Researcher: The target is Mediator subunit 11 from flowering plants, possibly just one domain of it. Mediator relays signals from transcription factors to RNA polymerase II. The binder is an 80-residue minibinder.
Target sequence: MASQFGPRISSVNSMDSQSQNTSLQRLHHVEKRIIRVLELAGGIMDELSNSTGPRVEVVNSHCREFMQSIKDIQVTLREEIKSACEYRPFEKCDYSSRIANEICCKKLEYVIEQLDSMKQSIEQYHNAV
Starting binder: MSKELKEYVKEFLKVAQELQQEILELRAEFEEKLEKTSDPKEIEEIVREYLERMLEIVSRAKDIYKEILKKILEELEKEK

Folding the sequences together gives this model.
């Protein structure tokens, strides 16, 4: 009675969909890291606009995190460029226009929110004089 | 508080806005090129160019940010 293993419920993903971690998916992760850099910039501005005055050690800590995040992005980009030059794996169009549009829209919304937050921080800092 | 500090803060935000704009424009360019081809070799070249231009943008921004943040911290120390 070895045929008890009828059709696999999740058979299609036995090798898993993670094996399709394409260059385009890795680009998405890099782009998300850039958005987080803008979040860290907002943290710097929030502390600079602290109503009781900026705390230098907190600003310094946020600046270090911000600069480290940028350096990590540089390292990641260099590694991805190297991989693209050494490998030429087929990059199927799993990167559908629908997925690309969703990523672009979310990034635009996020960037707009960050710009508004930074603008508020500048206005508060101008008024502190 | 000081006028110098306000100018550095304004410059920091300007660089952040320019970084965002450059990346959004680069991404739109990249998506447009990808839609026009299904040739794997062309796709790899488009991806490589995108990564190289992204690295250039981020590297330039990093150098500028390093100097601006250094000045911001120096001005804050003067006020202690």
């Amino acid at each position: 009675m070895a045929s008890q293993f009828g059709p696999r419920i999740s058979s299609v993903n036995s090798m898993d969909s993670q094996s399709q971690n394409t260059s385009l998916q890795r680009l998405h992760h890099v782009e998300k890291r850039i958005i987080r850099v803008l979040e860290l910039a907002g943290g710097i501005m929030d502390e600079l606009s602290n109503s009781t005055g900026p705390r230098v050690e907190v600003v310094n800590s946020h600046c270090r995190e911000f600069m480290q995040s940028i350096k990590d992005i540089q390292v990641t980009l260099r590694e991805e460029i190297k991989s693209a030059c050494e490998y030429r794996p087929f990059e199927k169009c799993d990167y559908s226009s629908r997925i690309a549009n969703e990523i672009c829209c979310k990034k635009l919304e996020y960037v707009i929110e960050q710009l508004d937050s930074m603008k508020q921080s500048i206005e508060q800092y101008h008024n502190a004089v | 508080m000081s006028k110098e500090l306000k100018e550095y803060v304004k410059e920091f935000l300007k660089v952040a806005q320019e970084l965002q704009q450059e990346i959004l424009e680069l991404r739109a360019e990249f998506e447009e090129k990808l839609e026009k081809t299904s040739d794997p070799k062309e796709i790899e070249e488009i991806v490589r160019e995108y990564l190289e231009r992204m690295l250039e943008i981020v590297s330039r921004a990093k150098d500028i940010y390093k100097e601006i943040l250094k000045k911001i911290l120096e001005e804050l120390e003067k006020e202690k």
What does the site look like?

Modeller: It is a long, mostly helical groove on the target. Its floor is greasy, with L27, I34, L38, I44, M45, F66, I70, L77, I81, L108 and I112 among others, and charged residues such as E31, K92 and R78 sit among them. The binder lays two helices along it. Helix 1 places V9, F12, L13, I23, L24 and F30 on the target, and helix 2 places Y50, L51, M54, L55, V58, Y65, L69, L73 and L76. Structures and outcomes alike are computed, not measured: each effect comes from comparing how a structure prediction model scores the interfaces. The starting design is the first baseline.

Researcher: The first trial is L55Y/L73P, both in helix 2. L55 packs against the target's Q74, L77, R78 and I81, and L73 against V59, N60 and C63. Is binding better after this pair, or not?

Modeller: Not. It's predicted to be worse, so the baseline stays. Y55 keeps all four neighbours and adds an H-bond to R78, while P73 keeps only N60. The lost packing at 73 may be the cost, since proline is smaller than leucine and disrupts helices, but the pair isn't separated here.

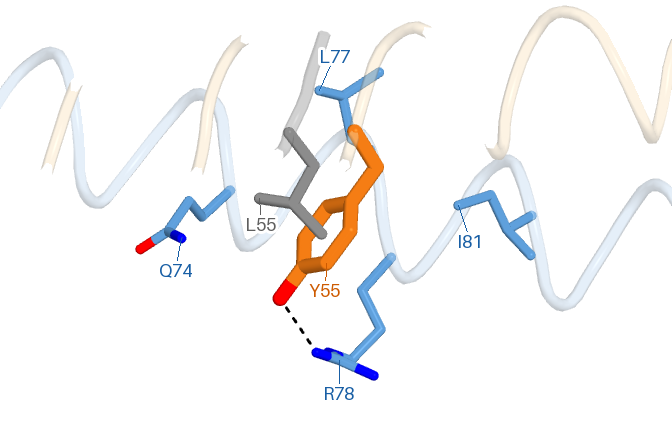
L55Y beside target residues Q74, L77, R78 and I81, with the old side chain in gray, the new one in orange and the target in blue. Only one of the repeated predictions is pictured each time, with dashes for its possible hydrogen bonds; some don't hold up in repeat predictions, and the text doesn't count them.

Researcher: Next is L5G, near the start of helix 1, where L5 has no lasting contact with the target. Could I trouble you to assess whether it turns this binder into a better or a worse binder?

Modeller: A worse binder, by prediction, and the baseline is kept. G5 doesn't touch the target steadily either, and the binder's K10 even gains packing on H126. The contacts therefore don't explain the drop. Glycine does make helices more flexible, which is one possible reason.

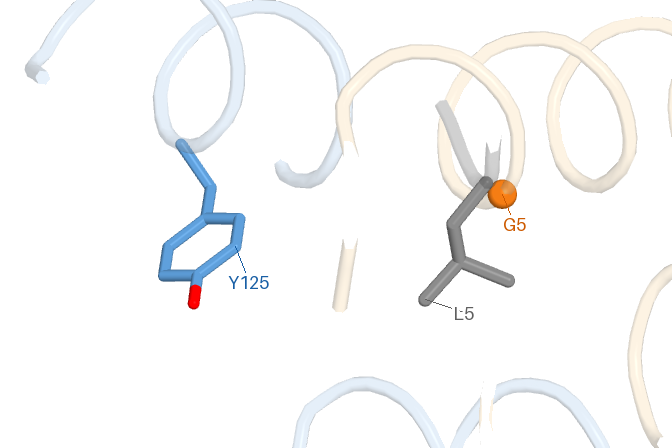
L5G, with target residue Y125 drawn.

Researcher: The same position changes again in L5S/L51M. L51, in helix 2, packs on the target's E80 and I81. Does this double substitution reduce the binder's affinity for the target?

Modeller: Yes, it is predicted to reduce it, and the baseline doesn't move. Neither S5 nor M51 is placed with confidence, so there are no new contacts to interpret. The two changes can't be told apart, though L5G alone also did worse.

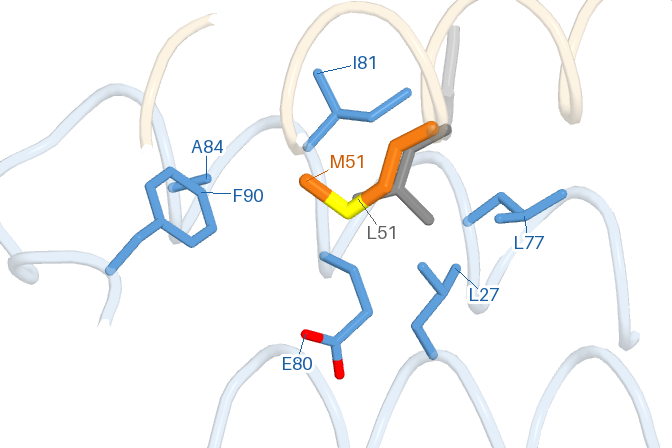
L51M, with target residues L27, L77, E80, I81, A84 and F90 drawn.

Researcher: Now L55S by itself, at the leucine that packs on Q74, L77, R78 and I81. Would you expect it to loosen this binder's hold on the target?

Modeller: Yes, the hold is predicted to loosen, and by a large margin. The baseline stands. The model can't place S55 confidently. Serine is small and polar, so it probably can't fill the greasy space that leucine occupies beside L77 and I81.

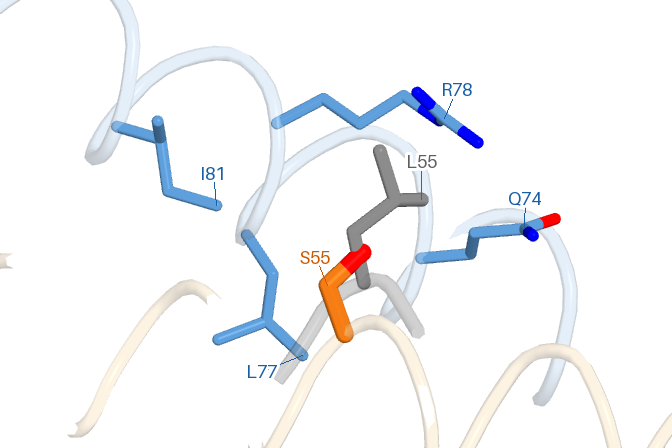
L55S, with target residues Q74, L77, R78 and I81 drawn.

Researcher: The next trial is L24N/E52M. L24, in helix 1, packs on the target's L108, and E52, in helix 2, packs on I81. Is binding better after these, or not?

Modeller: Not. The prediction is worse, and the baseline holds. N24 makes only slight contact with I112, while M52 still packs on I81. Elsewhere, V9 leaves M45, F30 leaves L27 and R27 loses its salt bridge with E31, although K62 gains K71. A polar asparagine in place of a greasy leucine may be part of the reason, but the trial doesn't isolate it.

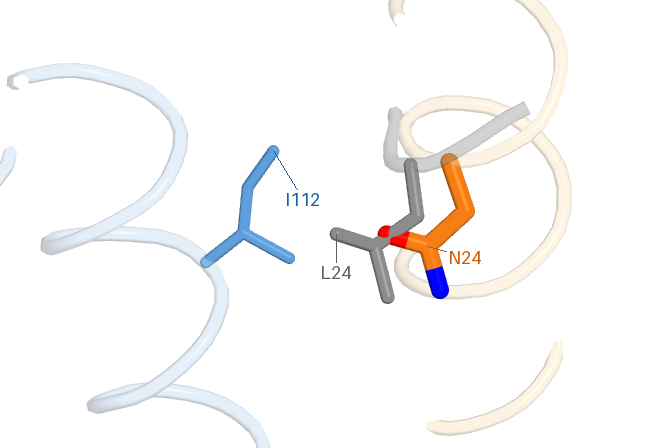
L24N, with the old binder laid onto the new pose and target residue I112 drawn.

Researcher: Then A16V/V58L. A16, in helix 1, only grazes the target's L38. V58, in helix 2, packs on I73 and L77. Could I trouble you to judge whether the pair makes a better or a worse binder?

Modeller: A better binder, by prediction, so both substitutions are carried forward as the new baseline. V16 now packs on A41, and L58 on I34 and I73. V9 also reaches L48, and F12 reaches I44. Larger greasy side chains probably fill this greasy stretch more fully, though the credit can't be divided between the two.

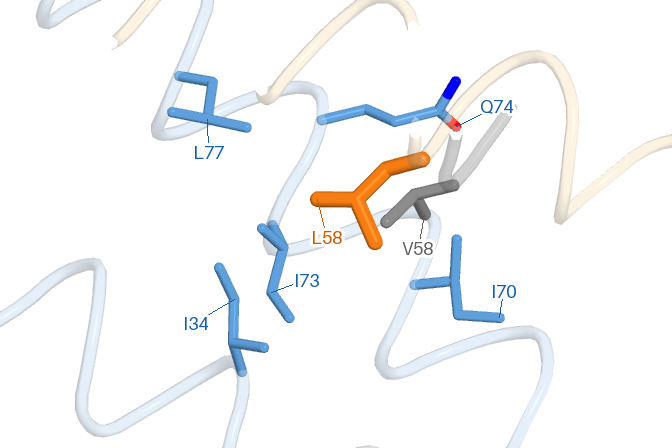
V58L, with target residues I34, I70, I73, Q74 and L77 drawn.

Researcher: On that baseline comes Y50M. Y50, in helix 2, packs on the target's L27 and H-bonds to E31. Does the substitution reduce the binder's affinity for the target?

Modeller: Yes, it is predicted to, and the baseline is unchanged. M50 still packs on L27 but has no H-bond to E31. L51 gains L27, while L34 and T37 lose their backbone H-bonds to K92, and L34 its packing there. The likely reason is that methionine replaces the grease but not the polar link to E31.

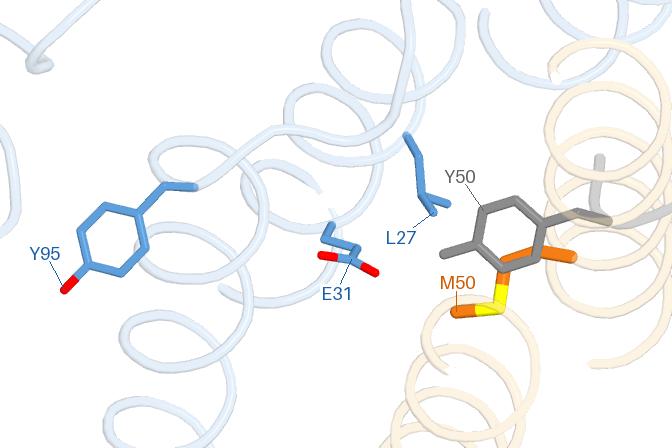
Y50M, with target residues L27, E31 and Y95 drawn.

Researcher: Next, Q17K/L73G. Q17, in helix 1, has no steady contact with the target, and L73 packs on V59, N60 and C63. Would you expect this pair to loosen the hold?

Modeller: Yes, and the predicted loosening is large. The baseline stays. Neither K17 nor G73 is placed confidently. Glycine has no side chain to offer V59 and C63, which may matter most, but this trial alone can't separate it from the lysine.

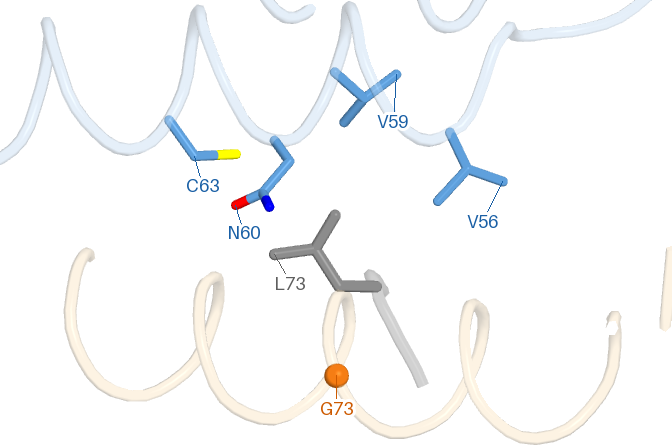
L73G, with the variant laid onto the earlier design's pose and target residues V56, V59, N60 and C63 drawn.

Researcher: Q20K/R48L follows. Q20, in helix 1, packs on the target's L38, and R48, in helix 2, lies lightly against A84 and C85. Is binding better after it, or not?

Modeller: Not. It's predicted to be far worse, and the baseline remains. The whole pose shifts. K20 packs on I112 and forms a salt bridge with D116, L48 packs on I81, and V47 gains L27. Against that, L34 and T37 lose their contacts with K92. Local gains evidently don't make up for the change, and the contacts don't show which substitution drives it.

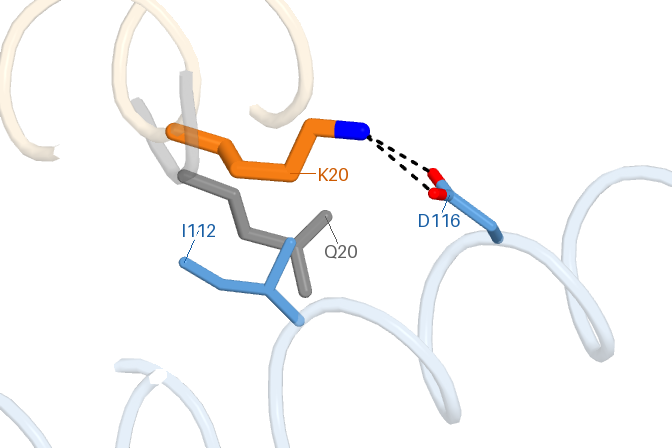
Q20K, with the old binder laid onto the new pose and target residues I112 and D116 drawn.

Researcher: Now S38Y/L73Y. S38, in the loop between the helices, just brushes the target's K92, and L73 has the contacts already described. Could I trouble you for a verdict, better binder or worse?

Modeller: A worse binder, and the predicted drop is large. The baseline is kept. Y38 only brushes R98, and Y73 packs on V56 and N60 but no longer on V59 or C63. L13 gains I122 and E35 a salt bridge with R98, while L58 loses I34. Tyrosine's bulk and hydroxyl may suit the pocket at 73 poorly, though S38Y could share the blame.

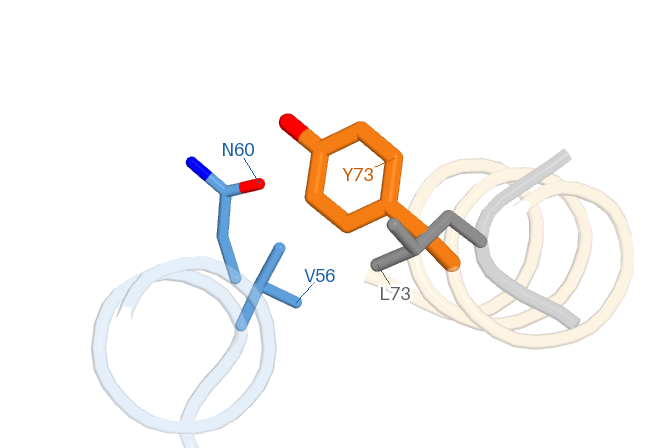
L73Y, with the old binder laid onto the new pose and target residues V56 and N60 drawn.

Researcher: Two acids come next, R48E/M54E. R48 sits lightly by A84 and C85, and M54, also in helix 2, packs on the target's I34 and L77. Does the pair reduce the binder's affinity?

Modeller: Yes, by a large predicted amount, so the baseline stays. The pose shifts. E48 lightly touches C85, and E54 keeps I34 but loses L77. A charged side chain between two greasy residues is a plausible cause, but the two substitutions aren't tested apart.

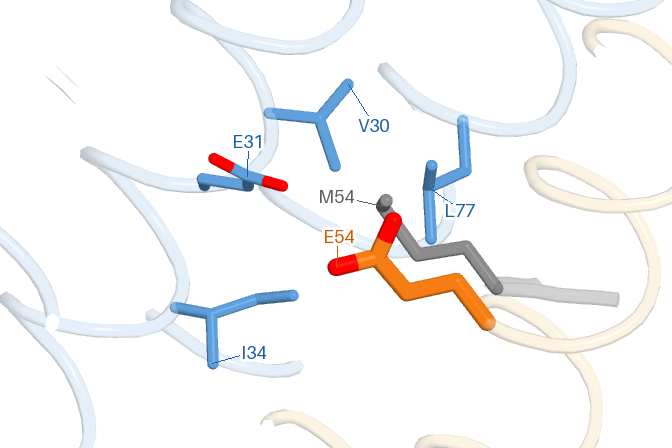
M54E, with target residues V30, E31, I34 and L77 drawn.

Researcher: Q20I is a single substitution at the glutamine that packs on L38. Would you expect it to loosen the hold on the target?

Modeller: Yes, the hold is predicted to loosen, and the baseline is retained. I20 still packs on L38 and adds L115. However, L34 loses K92 and L69 loses M67. The contacts at position 20 don't explain the result, so extra grease there isn't a gain in itself.

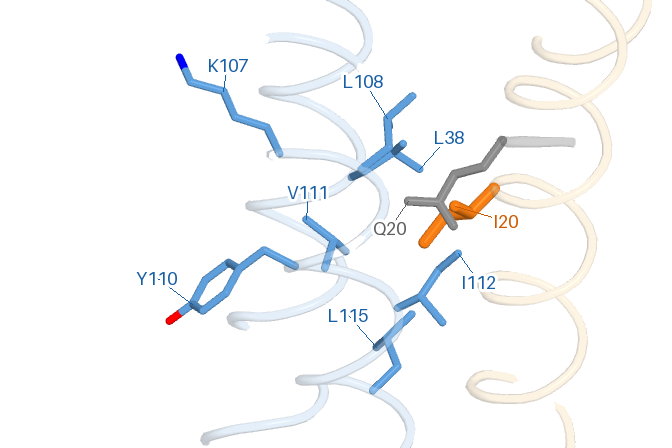
Q20I, with target residues L38, K107, L108, Y110, V111, I112 and L115 drawn.

Researcher: L73G now appears alone, removing the leucine that packs on V59, N60 and C63. Is binding better after it, or not?

Modeller: Not. It's predicted to be far worse, and the baseline stands. G73 isn't placed confidently. This shows that the glycine is enough for a large predicted loss without Q17K, most likely because the greasy side chain is gone.

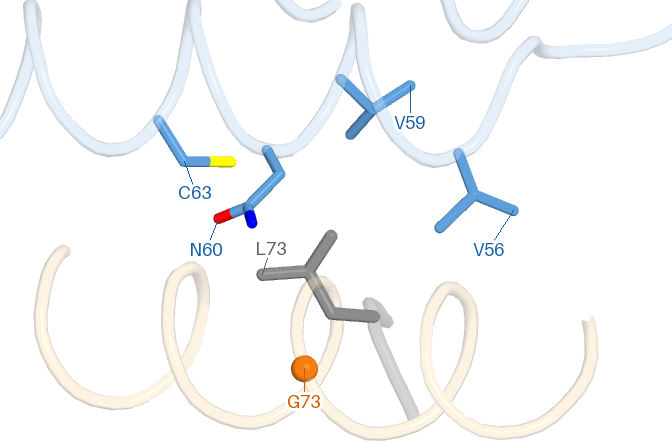
L73G alone, with the variant laid onto the earlier design's pose and target residues V56, V59, N60 and C63 drawn.

Researcher: Next, R27K/K66G. In the baseline, R27 in helix 1 forms a salt bridge with the target's E31, H-bonds to Y95 and the backbone of S96, and packs on Y95 and A100. K66, in helix 2, barely meets M67. Does this pair make a better or a worse binder?

Modeller: A better one, by prediction, and both substitutions join the baseline. K27 keeps the salt bridge and the H-bond to Y95 but loses the rest. G66 still barely meets M67, K62 gains K71, and L34 loses K92. With fewer contacts at 27, the contacts don't explain the gain, and neither substitution can claim it.

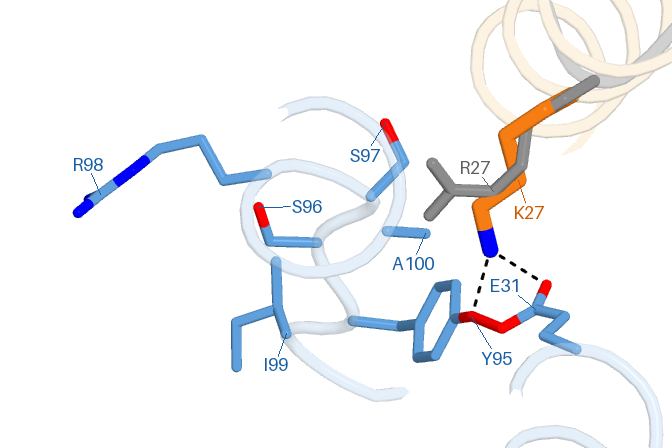
R27K, with target residues E31, Y95, S96, S97, R98, I99 and A100 drawn.

Researcher: Y65F follows, in helix 2, where Y65 packs on the target's F66 and I70. Does it reduce the binder's affinity?

Modeller: No, it is predicted to raise it, so F65 enters the baseline. It keeps F66 and I70 and adds M67. K62 swaps its H-bond to Q74 for packing on the same residue. Losing a polar hydroxyl probably suits these greasy neighbours.

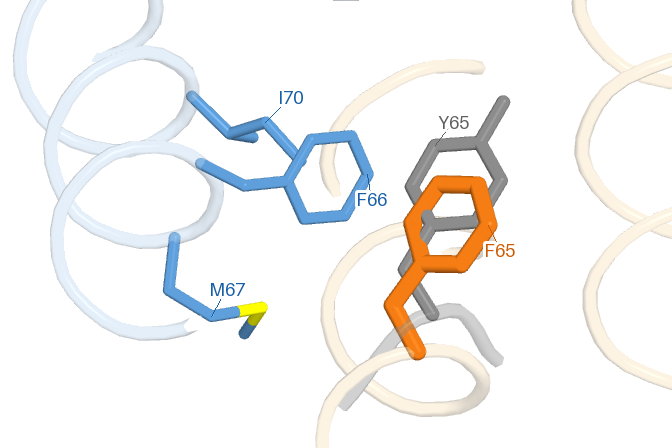
Y65F, with target residues F66, M67 and I70 drawn.

Researcher: Then Q20K/L51Q. Q20 now packs on L38 and I112, and L51 on L77, E80 and I81. Would you expect the pair to loosen the hold?

Modeller: No, the predicted hold is about the same, and the baseline isn't replaced. K20 keeps I112 but not L38, and Q51 keeps L77 and I81 but not E80. L24 gains I112, while V9 loses L48 and R48 loses C85. Most of the packing at both positions survives, which may be why little changes.

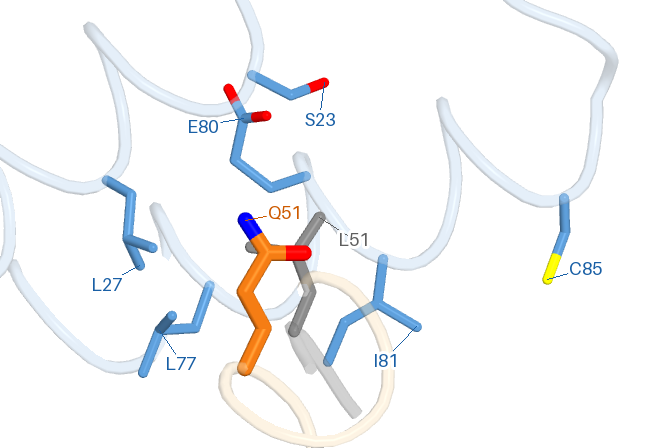
L51Q, with target residues S23, L27, L77, E80, I81 and C85 drawn.

Researcher: And E35S, near the end of helix 1, where E35 barely reaches the target's K92. Is binding better after it, or not?

Modeller: Not better; the prediction is about the same, and the baseline stays. S35 has no steady contact, and R48 loses its packing on C85. E35 was hardly touching K92, so there was probably little to lose.

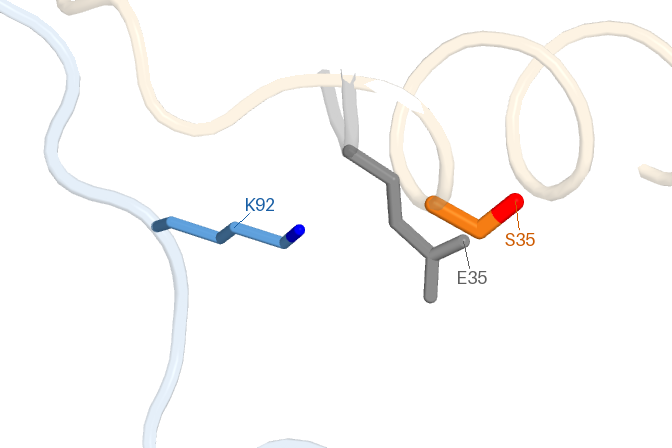
E35S, with target residue K92 drawn.

Researcher: Which design is best overall?

Modeller: The one with A16V/V58L, R27K/K66G and Y65F together. It is predicted to bind far better than the starting design, though whether it really binds is unknown.
Final binder: MSKELKEYVKEFLKVVQELQQEILELKAEFEEKLEKTSDPKEIEEIVREYLERMLEILSRAKDIFGEILKKILEELEKEK

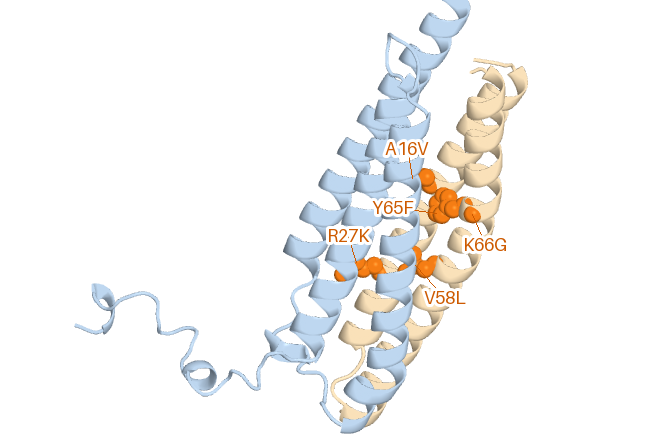
The whole final complex, with the target in pale blue, the binder in pale orange and the side chains that differ from the start as orange spheres.

Researcher: So what does this target want from a binder?

Modeller: The predictions favor greasy side chains along helix 2. Position 55 wants leucine by L77 and I81, since serine there costs a lot. Position 73 wants leucine by V59 and C63: glycine alone is very costly, and the trials with proline or tyrosine also fall, though each carried a second change. Position 65 favors phenylalanine over tyrosine against F66, M67 and I70. Leucine at 58 and valine at 16 are favored as a pair.

Polar groups help where they have a partner. Tyrosine at 50 is preferred to methionine, probably because it both packs on L27 and H-bonds to E31. Lysine at 27 keeps the salt bridge with E31, but its benefit is tied to glycine at 66.

Some positions call for care. At 20, isoleucine is predicted to be worse than glutamine, while lysine's result depends on what accompanies it. Leucine at 5 is best left alone even without a target contact. Position 35 tolerates serine. Above all, avoid small side chains at 55 and 73, and be wary of an acid at 54 or asparagine at 24, where the evidence comes only from paired changes.